# Reading an antibody interface on a Sphingomonas DUF4102 protein

The surface that this antibody Fv covered on its target, a DUF4102 domain-containing protein from Sphingomonas, consisted mainly of a loop rich in lysine and proline, a short proline–serine turn, and strands bearing hydrophobic and basic side chains. All structures and binding outcomes described here were predicted by computation, and none came from an assay.

Target sequence: MALTALAIRNAKPRAKPHKLADAHSLYLLITPSGAKYWRLGYRFLDKQKTLALGVWPDVGLAEARDKRDAARKLIADSVDPLIETRRRKLCAQIDATIFQGCRRGMVS

Starting design: VH: QVKLQQSGAEFVKAGASVKLSCKTSGYTGVFYIHHWVKQSPGQGLEWIGEILIDMGLTNYNQKFKGKATLTVDKSSSTAYMHLNSLTSEDSAVYYCTSTDEDGMSWGQGTTVTVSS VL: DIELTQSPLSLPVSLGDQASISCTSSQSVLSSNGYNTLHWYLQKPGQSPKLLIYTVSNLDSGVPDRFSGSGSGTDFTLKISRVEAADLGIYFCSQSDVNNITFGGGTKLEIK

Predicted complex (target, then binder):
């Protein structure tokens, strides 16, 4: 079932963590304290993995879905979105003129 | 069966800091959340905060912001709580817990005694 | 913050008695989805607290059915139909709301 912003706002924590599912393995993890974390479950090379996509409300439903869809494209191309996220983060921290290898298609 | 082993009792002077540990064994799930709970003399319970172990994300009781810092070492399956600037009001038993969708486990508690 | 007030503070019983413990919240704990975020814990002598009942009336795994929970909004009750020695200890109610978890002051269930 697809989430709505209203359902997310109204979700209350429980004694144990629980999930609110959206489509395509995107879910919101609700902790006992009421923190709400966007996560994407996925399989890569026969292993079950989880990608963090941000924290509600800093990351809203539409943005979480956009991040899910971007990650799903990487998975379809046999690229682990966890590794790709780390590569992009590293490249953003390094001066592009010093480290030309951070450009698209040059990382391996 | 998830088991939590907490570090031993701490006897420290006011103004000092302490780092408590909580080692997890027997966990088989995808994720789990550690909570830290303070039990003051007279048996009152206060939630300090939580940490999502696989990602290191934290949420704190506002009362304990600046007092407590929660961290995790995934390679040793150990959660830590650092308490700074200790006073006699920090003397308590501190529990860690581990929760996932299926269950909750509590450590045995660590007694912290702060002397003047 | 939501404050939880438990009564009585001490509840002396004989084994086999029914016991009733009250928890009152300063604000409603009812979510718009019909869930009350109120839970119960038992701390037996010399042990750490353990979850008994979550979301008012749901027994945690392994909790005997002589325990029950009820209530809504601000007023909640834990009942034990026939007290056994294993039920002695301190009972805490707890709630989760808006980046916090709070506990009641506790009710000590003890032998007369």
């Amino acid at each position: 079932m697809a989430l709505t912003a209203l359902a997310i706002r109204n979700a209350k924590p429980r004694a144990k963590p629980h999930k609110l599912a959206d489509a395509h393995s995107l879910y919101l993890l609700i902790t006992p304290s009421g923190a709400k974390y966007w996560r994407l479950g996925y399989r890569f090379l026969d292993k079950q993995k989880t990608l963090a996509l941000g924290v509600w409300p800093d990351v809203g439903l539409a943005e979480a879905r956009d991040k899910r869809d971007a990650a799903r494209k990487l998975i379809a191309d046999s690229v682990d979105p966890l590794i790709e996220t780390r590569r992009r983060k590293l490249c953003a921290q390094i001066d592009a003129t010093i480290f030309q290898g951070c450009r698209r298609g040059m990382v391996s | 069966q998830v088991k939590l082993q907490q570090s031993g009792a701490e006897f420290v002077k006011a103004g000092a800091s302490v780092k408590l540990s909580c080692k997890t064994s027997g966990y088989t799930g995808v994720f789990y959340i550690h909570h830290w709970v303070k039990q003051s003399p007279g048996q009152g319970l206060e939630w300090i905060g939580e940490i999502l172990i696989d990602m290191g994300l934290t949420n704190y009781n506002q009362k304990f912001k600046g007092k407590a810092t929660l961290t995790v070492d995934k390679s040793s399956s150990t959660a830590y709580m650092h308490l700074n600037s200790l006073t006699s009001e920090d003397s308590a038993v501190y529990y860690c817990t581990s929760t996932d969708e299926d269950g909750m486990s509590w450590g045995q508690g660590t007694t912290v005694t702060v002397s003047s | 913050d939501i404050e939880l007030t438990q009564s009585p503070l001490s509840l002396p019983v004989s084994l086999g008695d029914q016991a009733s413990i009250s928890c009152t919240s300063s604000q409603s704990v009812l979510s718009s989805n019909g869930y009350n975020t109120l839970h119960w814990y038992l701390q037996k002598p010399g042990q750490s607290p353990k979850l008994l009942i979550y979301t008012v009336s749901n027994l945690d795994s392994g909790v005997p059915d002589r325990f029950s929970g009820s209530g809504s909004g601000t007023d909640f009750t834990l009942k034990i139909s026939r007290v056994e020695a294993a039920d002695l200890g301190i009972y805490f109610c707890s709630q989760s709301d808006v980046n916090n978890i709070t506990f009641g002051g506790g009710t000590k269930l003890e032998i007369k």

Binder residues carry H: for the heavy chain or L: for the light chain, and target residues have no prefix. Numbering runs sequentially along each chain, without an antibody numbering scheme. Each candidate carried swaps chosen by a script and was compared with the best design so far, initially the starting design.

## The lysine-rich loop and the P32–S33 turn

Incorporating H:D100P + L:S31N was predicted to reduce affinity greatly. H:D100, in CDR-H3, had only grazed K16 and P17, while L:S31, in CDR-L1, had rested against K12. The candidate could not be placed reliably on the target, so its new contacts were unknown. Proline restricts the backbone and may have reshaped CDR-H3, but either swap could have been responsible. Both were dropped.

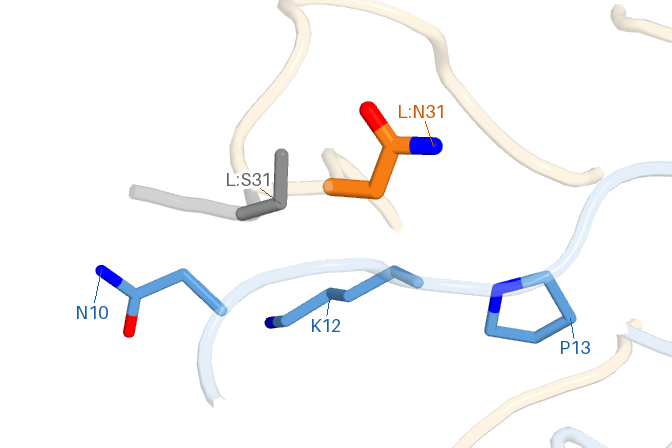
L:S31N is shown near N10, K12 and P13, with the old side chain gray, the new one orange and the target's residues blue. Here and below, any dashes link polar atoms that lie close in one sampled model; the discussion ignores those that don't recur across predictions.

L:S32A + L:N100R was likely neutral for binding, and the starting design stayed. Position L:32 brushed N10 as either serine or alanine. In CDR-L3, L:N100 had scarcely reached S33, whereas the arginine formed a backbone-to-backbone hydrogen bond with it. Such a bond makes no use of arginine's charge, and it came with no evident net gain.

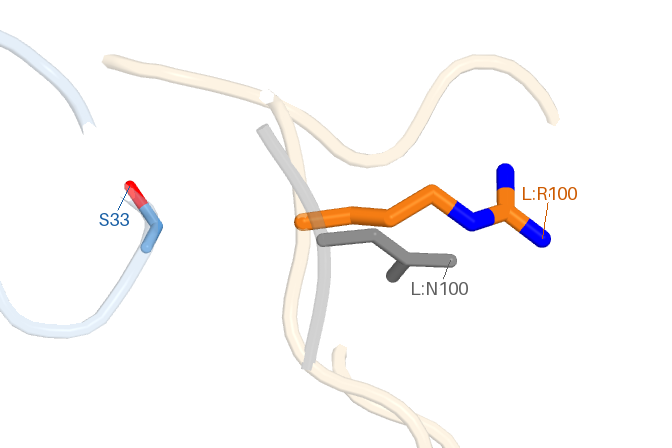
L:N100R is shown beside the target's S33.

With L:I101F in place, the binder appeared in the prediction to fall far behind the starting design. The CDR-L3 isoleucine had nestled against P32 and S33, and phenylalanine left no dependable bound arrangement. Since this swap came alone, a reasonable inference is that the space beside the turn could not accommodate a rigid aromatic ring. Isoleucine stayed.

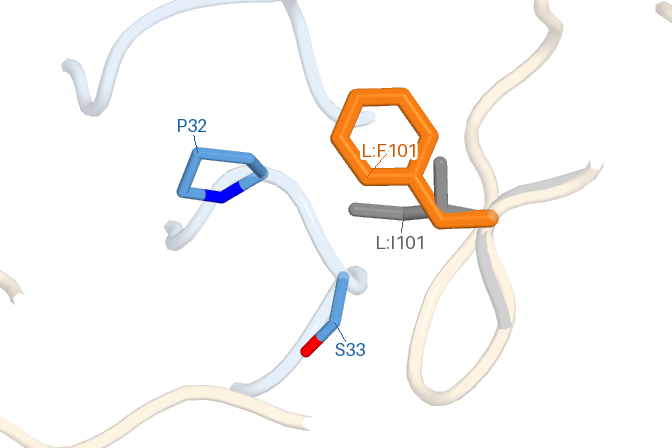
L:I101F is laid onto the earlier design's pose beside P32 and S33.

## Around P17 and along the K12–K16 stretch

With H:F31S + H:L52A, the binder was expected to bind far less tightly. H:F31, in CDR-H1, had covered P17, K19 and L29, and H:L52, in CDR-H2, had lain against L29 and Y37. No convincing complex emerged with the smaller residues. Shrinking both probably stripped nonpolar cover from this patch, though their shares could not be separated, and neither was kept.

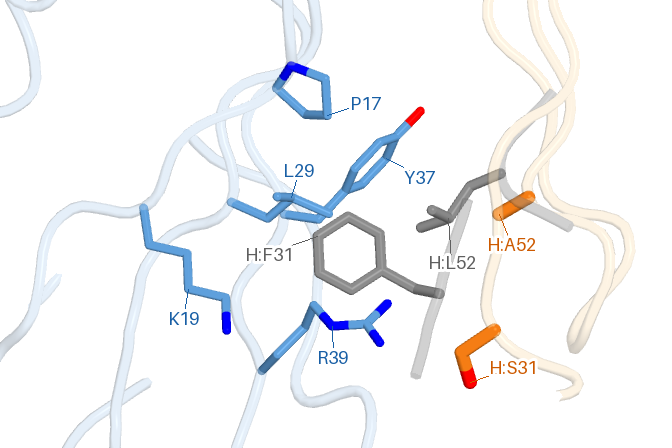
H:F31S + H:L52A is overlaid on the earlier pose with P17, K19, L29, Y37 and R39.

Judged against the starting design, the L:T37M candidate's predicted hold was far looser. This CDR-L1 threonine had leaned on K12, and with methionine the binding position became uncertain. A longer side chain with no hydroxyl may have fitted poorly so close to the target's loop. Threonine was retained.

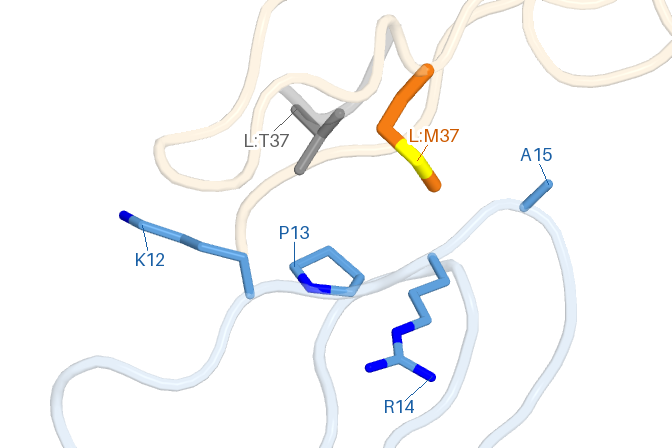
L:T37M is shown with K12, P13, R14 and A15.

Carrying H:F31S + L:D60P, the binder was predicted to be much weaker than the starting design, and the pair was discarded. The swaps removed the ring that had met P17, K19 and L29, along with the CDR-L2 carboxylate that had formed a salt bridge with K16. No trustworthy placement remained. Lost hydrophobic contact, lost charge pairing and proline's backbone restriction were all plausible causes.

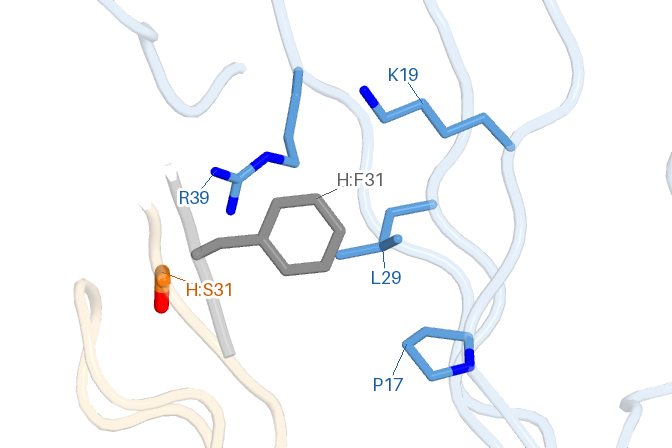
H:F31S is superimposed on the earlier pose near P17, K19, L29 and R39.

## From the turn to the strand bearing Y37 and R39

Incorporating H:H35D + L:N100S was computed to lower affinity sharply. H:H35, in CDR-H1, had sat against P32, while L:N100 had made only glancing contact with S33. The new contacts could not be established. Placing a charge beside a nonpolar proline ring seems the likelier problem, because a carboxylate is costly to remove from water, but no candidate tested it alone. Neither swap went forward.

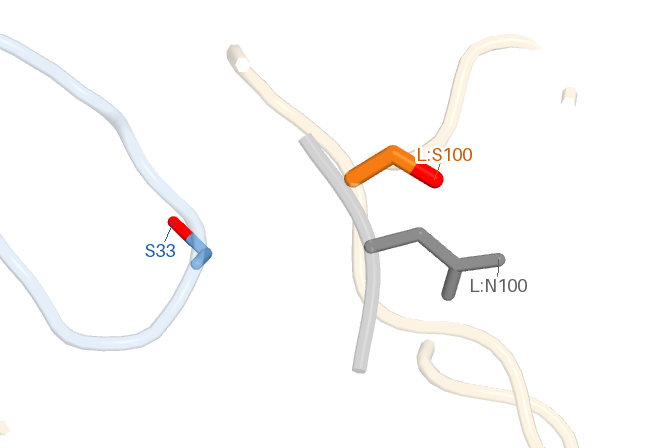
L:N100S is shown next to S33.

H:D54W + H:N59T was predicted to be highly detrimental to binding and was set aside. In CDR-H2, H:D54 had formed a salt bridge with R39, and H:N59 a hydrogen bond with S33. The candidate had no well-defined bound position. Tryptophan cannot replace aspartate's charge, and threonine has less reach than asparagine, so either change may have contributed.

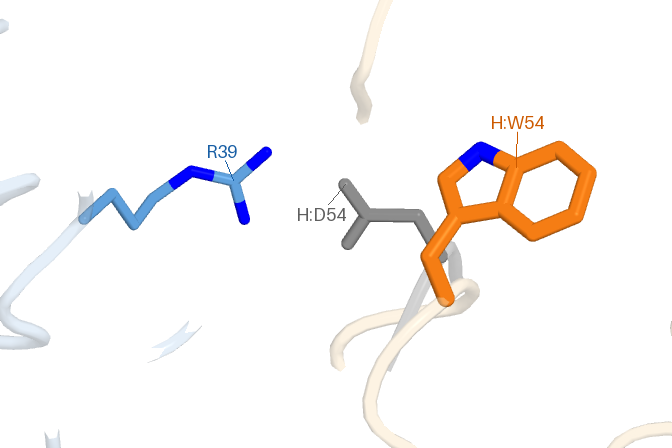
H:D54W is laid onto the earlier pose beside R39.

With H:L57E + H:T99S in place, the modelled binder appeared to outbind the starting design, and it became the best design so far. H:L57, in CDR-H2, had lain against Y37. Glutamate preserved that contact and added a salt bridge with R39, a sensible pairing because its methylene groups can rest on a ring while its tip meets a positive charge. In CDR-H3, H:T99 had skimmed P17 and P32, and serine skimmed only P17.

Elsewhere, H:E101 gained contact with H18 and a hydrogen bond to the K19 backbone, while H:F31 lost K19 and H:L52 lost L29. The salt bridge is an attractive explanation, but the gain belonged to the pair of swaps.

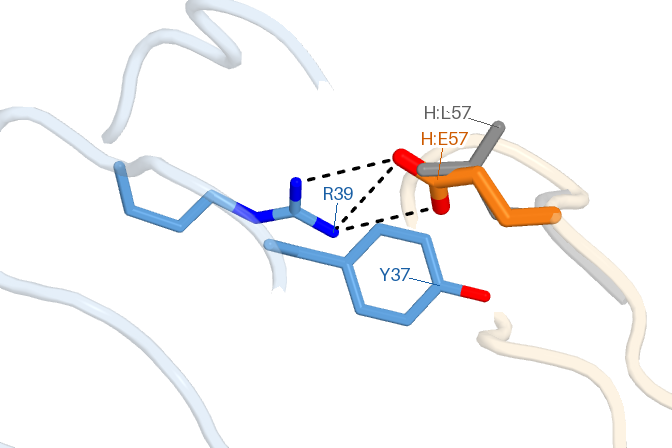
H:L57E is shown with Y37 and R39.

With H:E57W + L:I101L, the binder was expected to bind much less tightly than the new best design, which stood. Tryptophan removed the charge that had paired with R39 and added bulk near Y37, while leucine altered the branching beside P32 and S33. The candidate could not be positioned with confidence, so lost charge pairing and crowding remained conjectures.

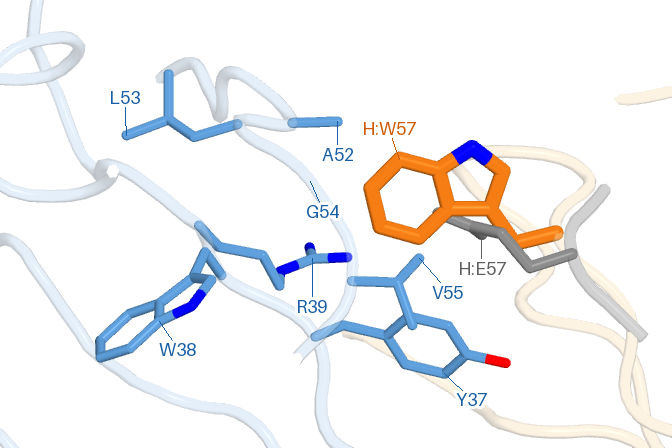
H:E57W is shown among target residues including Y37, W38, R39 and A52.

## The CDR-H1 patch and the light-chain loops

Against the best design so far, the H:F31W candidate's computed hold was looser, so phenylalanine stayed. Both rings contacted P17 and L29, and the contacts therefore did not explain the decline. Together with the serine candidates, this suggested that phenylalanine was about the size the site accommodated, although serine was never tried alone.

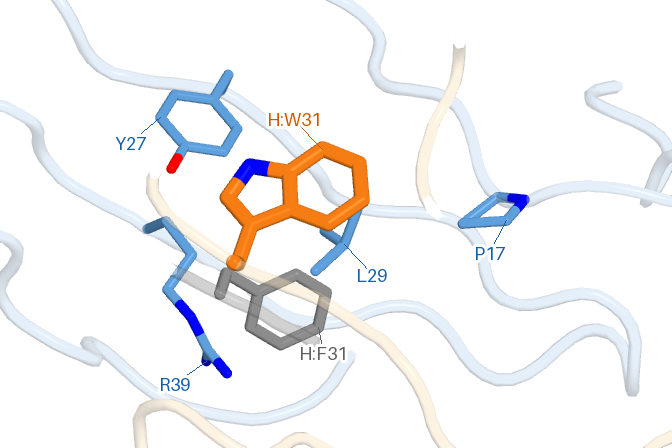
H:F31W is shown with P17, Y27, L29 and R39.

Carrying L:V98Y, the binder was predicted to be about as strong as the best design so far. The CDR-L3 valine had been at the very edge of S33, and tyrosine made no lasting contact with the target. This peripheral position apparently had room for a ring but nothing to offer it. The swap was not adopted.

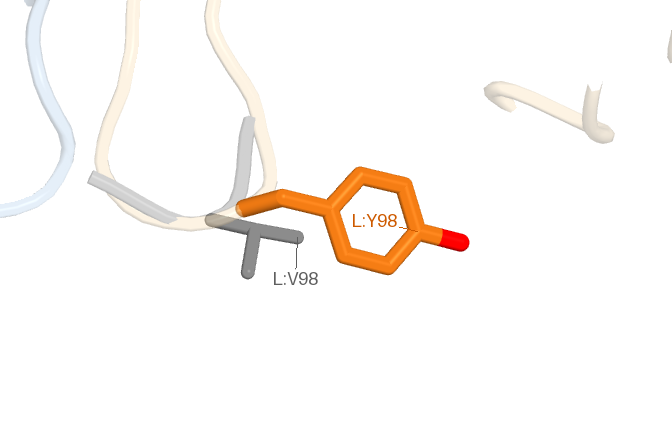
L:V98Y is shown with no target residue close enough to be drawn.

Incorporating L:T37L was predicted to cut affinity severely. In the best design so far, threonine only grazed K12 and P13, whereas leucine pressed against both. Closer contact thus accompanied a poorer result and did not itself explain it. As methionine had also fared badly, the position seemed to need threonine's small size, branching or hydroxyl, perhaps to support CDR-L1. Threonine again stayed.

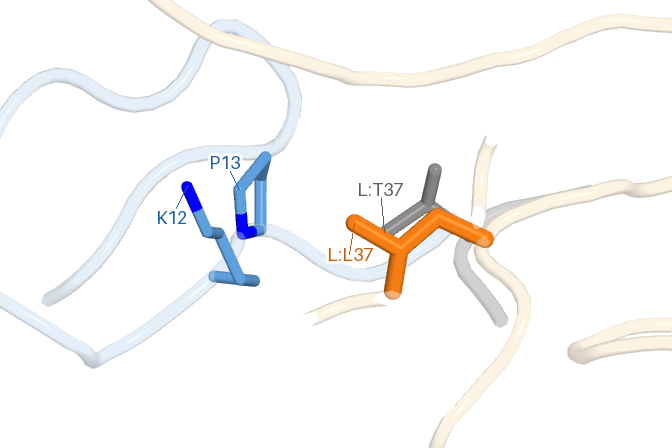
L:T37L is shown beside K12 and P13.

H:I33R + L:D97G was expected to be very harmful to binding and was rejected. H:I33, in CDR-H1, had fitted against P17 and T31, and L:D97, in CDR-L3, had formed a salt bridge with K12 in the best design so far. No reliable complex was obtained. Adding a positive charge while removing a negative one probably suited this basic surface poorly, and arginine may also have been too long.

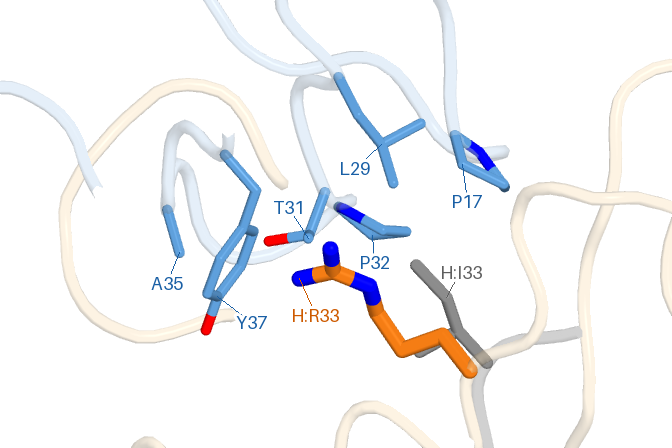
H:I33R is overlaid on the earlier pose among residues including P17, L29, T31 and P32.

With L:S96G + L:I101L in place, the modelled binder appeared to underperform the best design so far, and neither swap was kept. In CDR-L3, L:S96 had rested on P13, but glycine only brushed P13, P32 and S33. Leucine preserved isoleucine's contacts with P32 and S33. L:D97 gained a backbone-to-backbone hydrogen bond with S33, while H:E50 lost its bond to the S33 backbone.

The turn may have become less well seated. Because leucine was compatible with a defined complex here, tryptophan became the stronger suspect in H:E57W + L:I101L, though this was no proof.

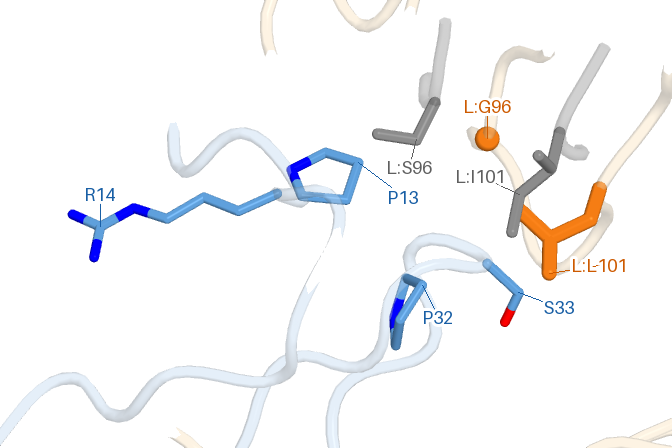
L:S96G + L:I101L is shown with P13, R14, P32 and S33.

## The heavy-chain loops, from K16 to the T50–A52 strand

With H:T58I + H:G103Y, the binder was expected to bind more tightly, and this became the best design so far. Position H:58, in CDR-H2, remained in marginal contact with Y37, as did H:103, in CDR-H3, with K16. The differences lay elsewhere. H:Y32 settled against P17 and K19, and H:N59 moved its hydrogen bond from S33 to Y37, while H:F31 lost its packing with L29 and H:E101 its packing with K19. The swaps may have adjusted the loops indirectly, but their own contacts did not explain the gain, and neither could be credited alone.

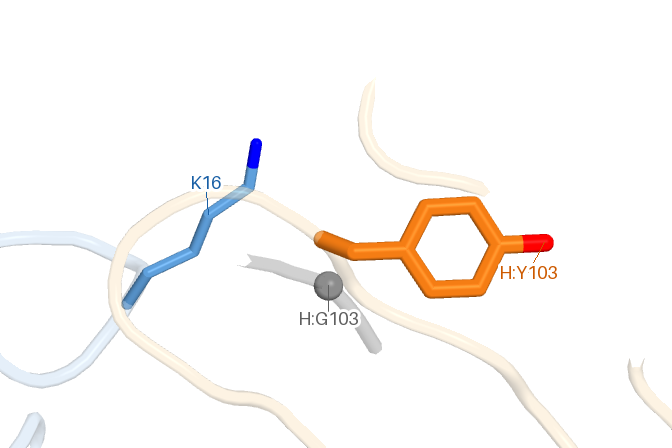
H:G103Y is shown near K16.

Judged against that design, the H:I33R + H:Y103L candidate's predicted hold was far looser, and it was dropped. Isoleucine had fitted against P17 and T31, tyrosine had hardly met K16, and their replacements gave no credible bound arrangement. H:I33R had now accompanied a large loss with different partners, which implicated arginine at this compact site without isolating it.

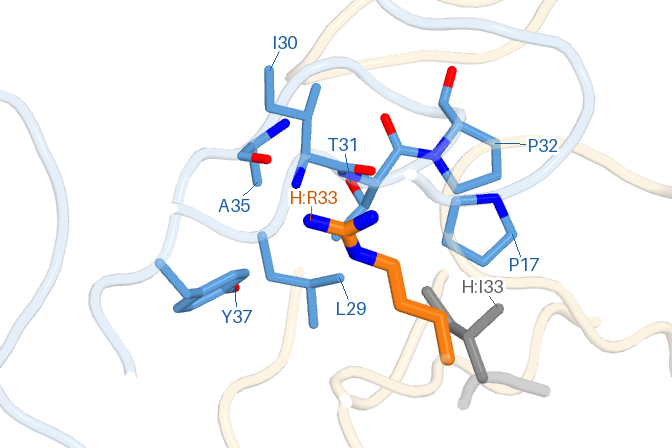
H:I33R is superimposed on the earlier pose near residues including P17, T31, P32 and Y37.

Carrying H:M55H, the binder was predicted to be stronger than the best design so far, and the swap was kept. The CDR-H2 methionine had lain across R39, T50, L51 and A52. Histidine still fitted against R39, L51 and A52, and it formed hydrogen bonds with the T50 side chain and the backbones of T50 and A52. Its ring can both donate and accept hydrogen bonds, which probably suited the strand's exposed polar groups. Meanwhile, H:V30 gained contact with Q48 and H:F31 with P17 and L29, as H:Y32 lost P17 and K19. The gain belonged to this swap, though some may have come through those shifts.

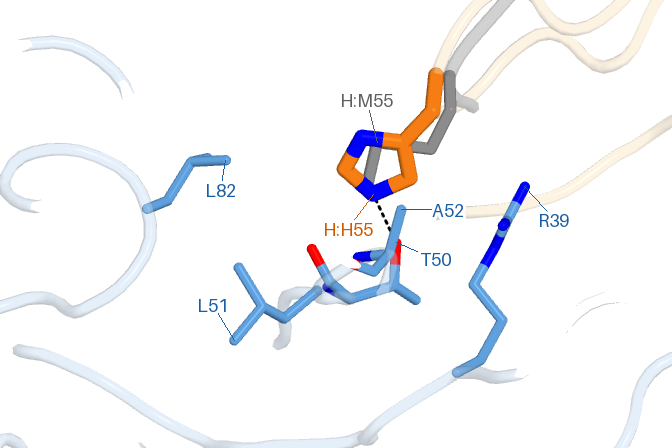
H:M55H is shown with R39, T50, L51, A52 and L82.

## The interface as a whole

The best design overall carried H:M55H + H:L57E + H:T58I + H:T99S + H:G103Y, with an unchanged light chain. It was predicted to bind far better than the starting design, and its interface was modelled with confidence.

Final design: VH: QVKLQQSGAEFVKAGASVKLSCKTSGYTGVFYIHHWVKQSPGQGLEWIGEILIDHGEINYNQKFKGKATLTVDKSSSTAYMHLNSLTSEDSAVYYCTSSDEDYMSWGQGTTVTVSS VL: DIELTQSPLSLPVSLGDQASISCTSSQSVLSSNGYNTLHWYLQKPGQSPKLLIYTVSNLDSGVPDRFSGSGSGTDFTLKISRVEAADLGIYFCSQSDVNNITFGGGTKLEIK

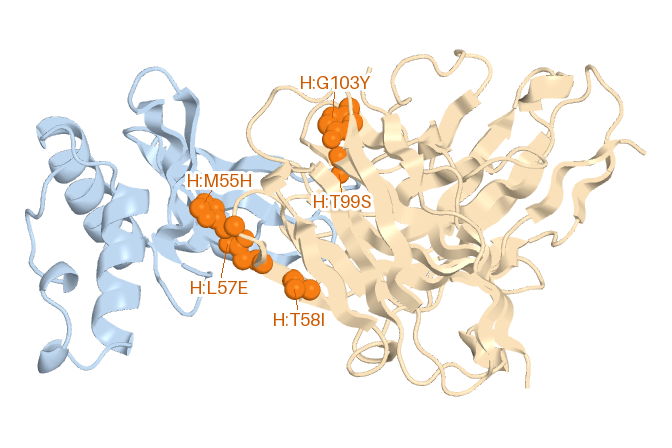
The whole final complex is shown with the target pale blue, the binder pale orange and the side chains that differ from the start as orange spheres.

The predictions favored acidic side chains facing the target's basic ones: H:D54 and H:E57 at R39, L:D60 at K16, and L:D97 at K12. They favored moderately sized hydrophobic residues by the prolines, with H:F31 and H:I33 at P17 and L:I101 at P32, and small polar ones, L:T37 and L:S96, beside P13. Hydrogen bonds completed the modelled interface, from H:E50 to T31 and S33, from the CDR-L3 backbone to S33, and from H:H55 to the T50–A52 strand.

The predictions most clearly disfavored extra bulk at H:31, L:37 and L:101. With less certainty, since those swaps came in pairs, they also argued against charge at H:33 or H:35, shrinking H:F31 and H:L52, and giving up the salt bridges. What they favored was a close fit around the loop and turn, with acidic and hydrogen-bonding partners along the strands.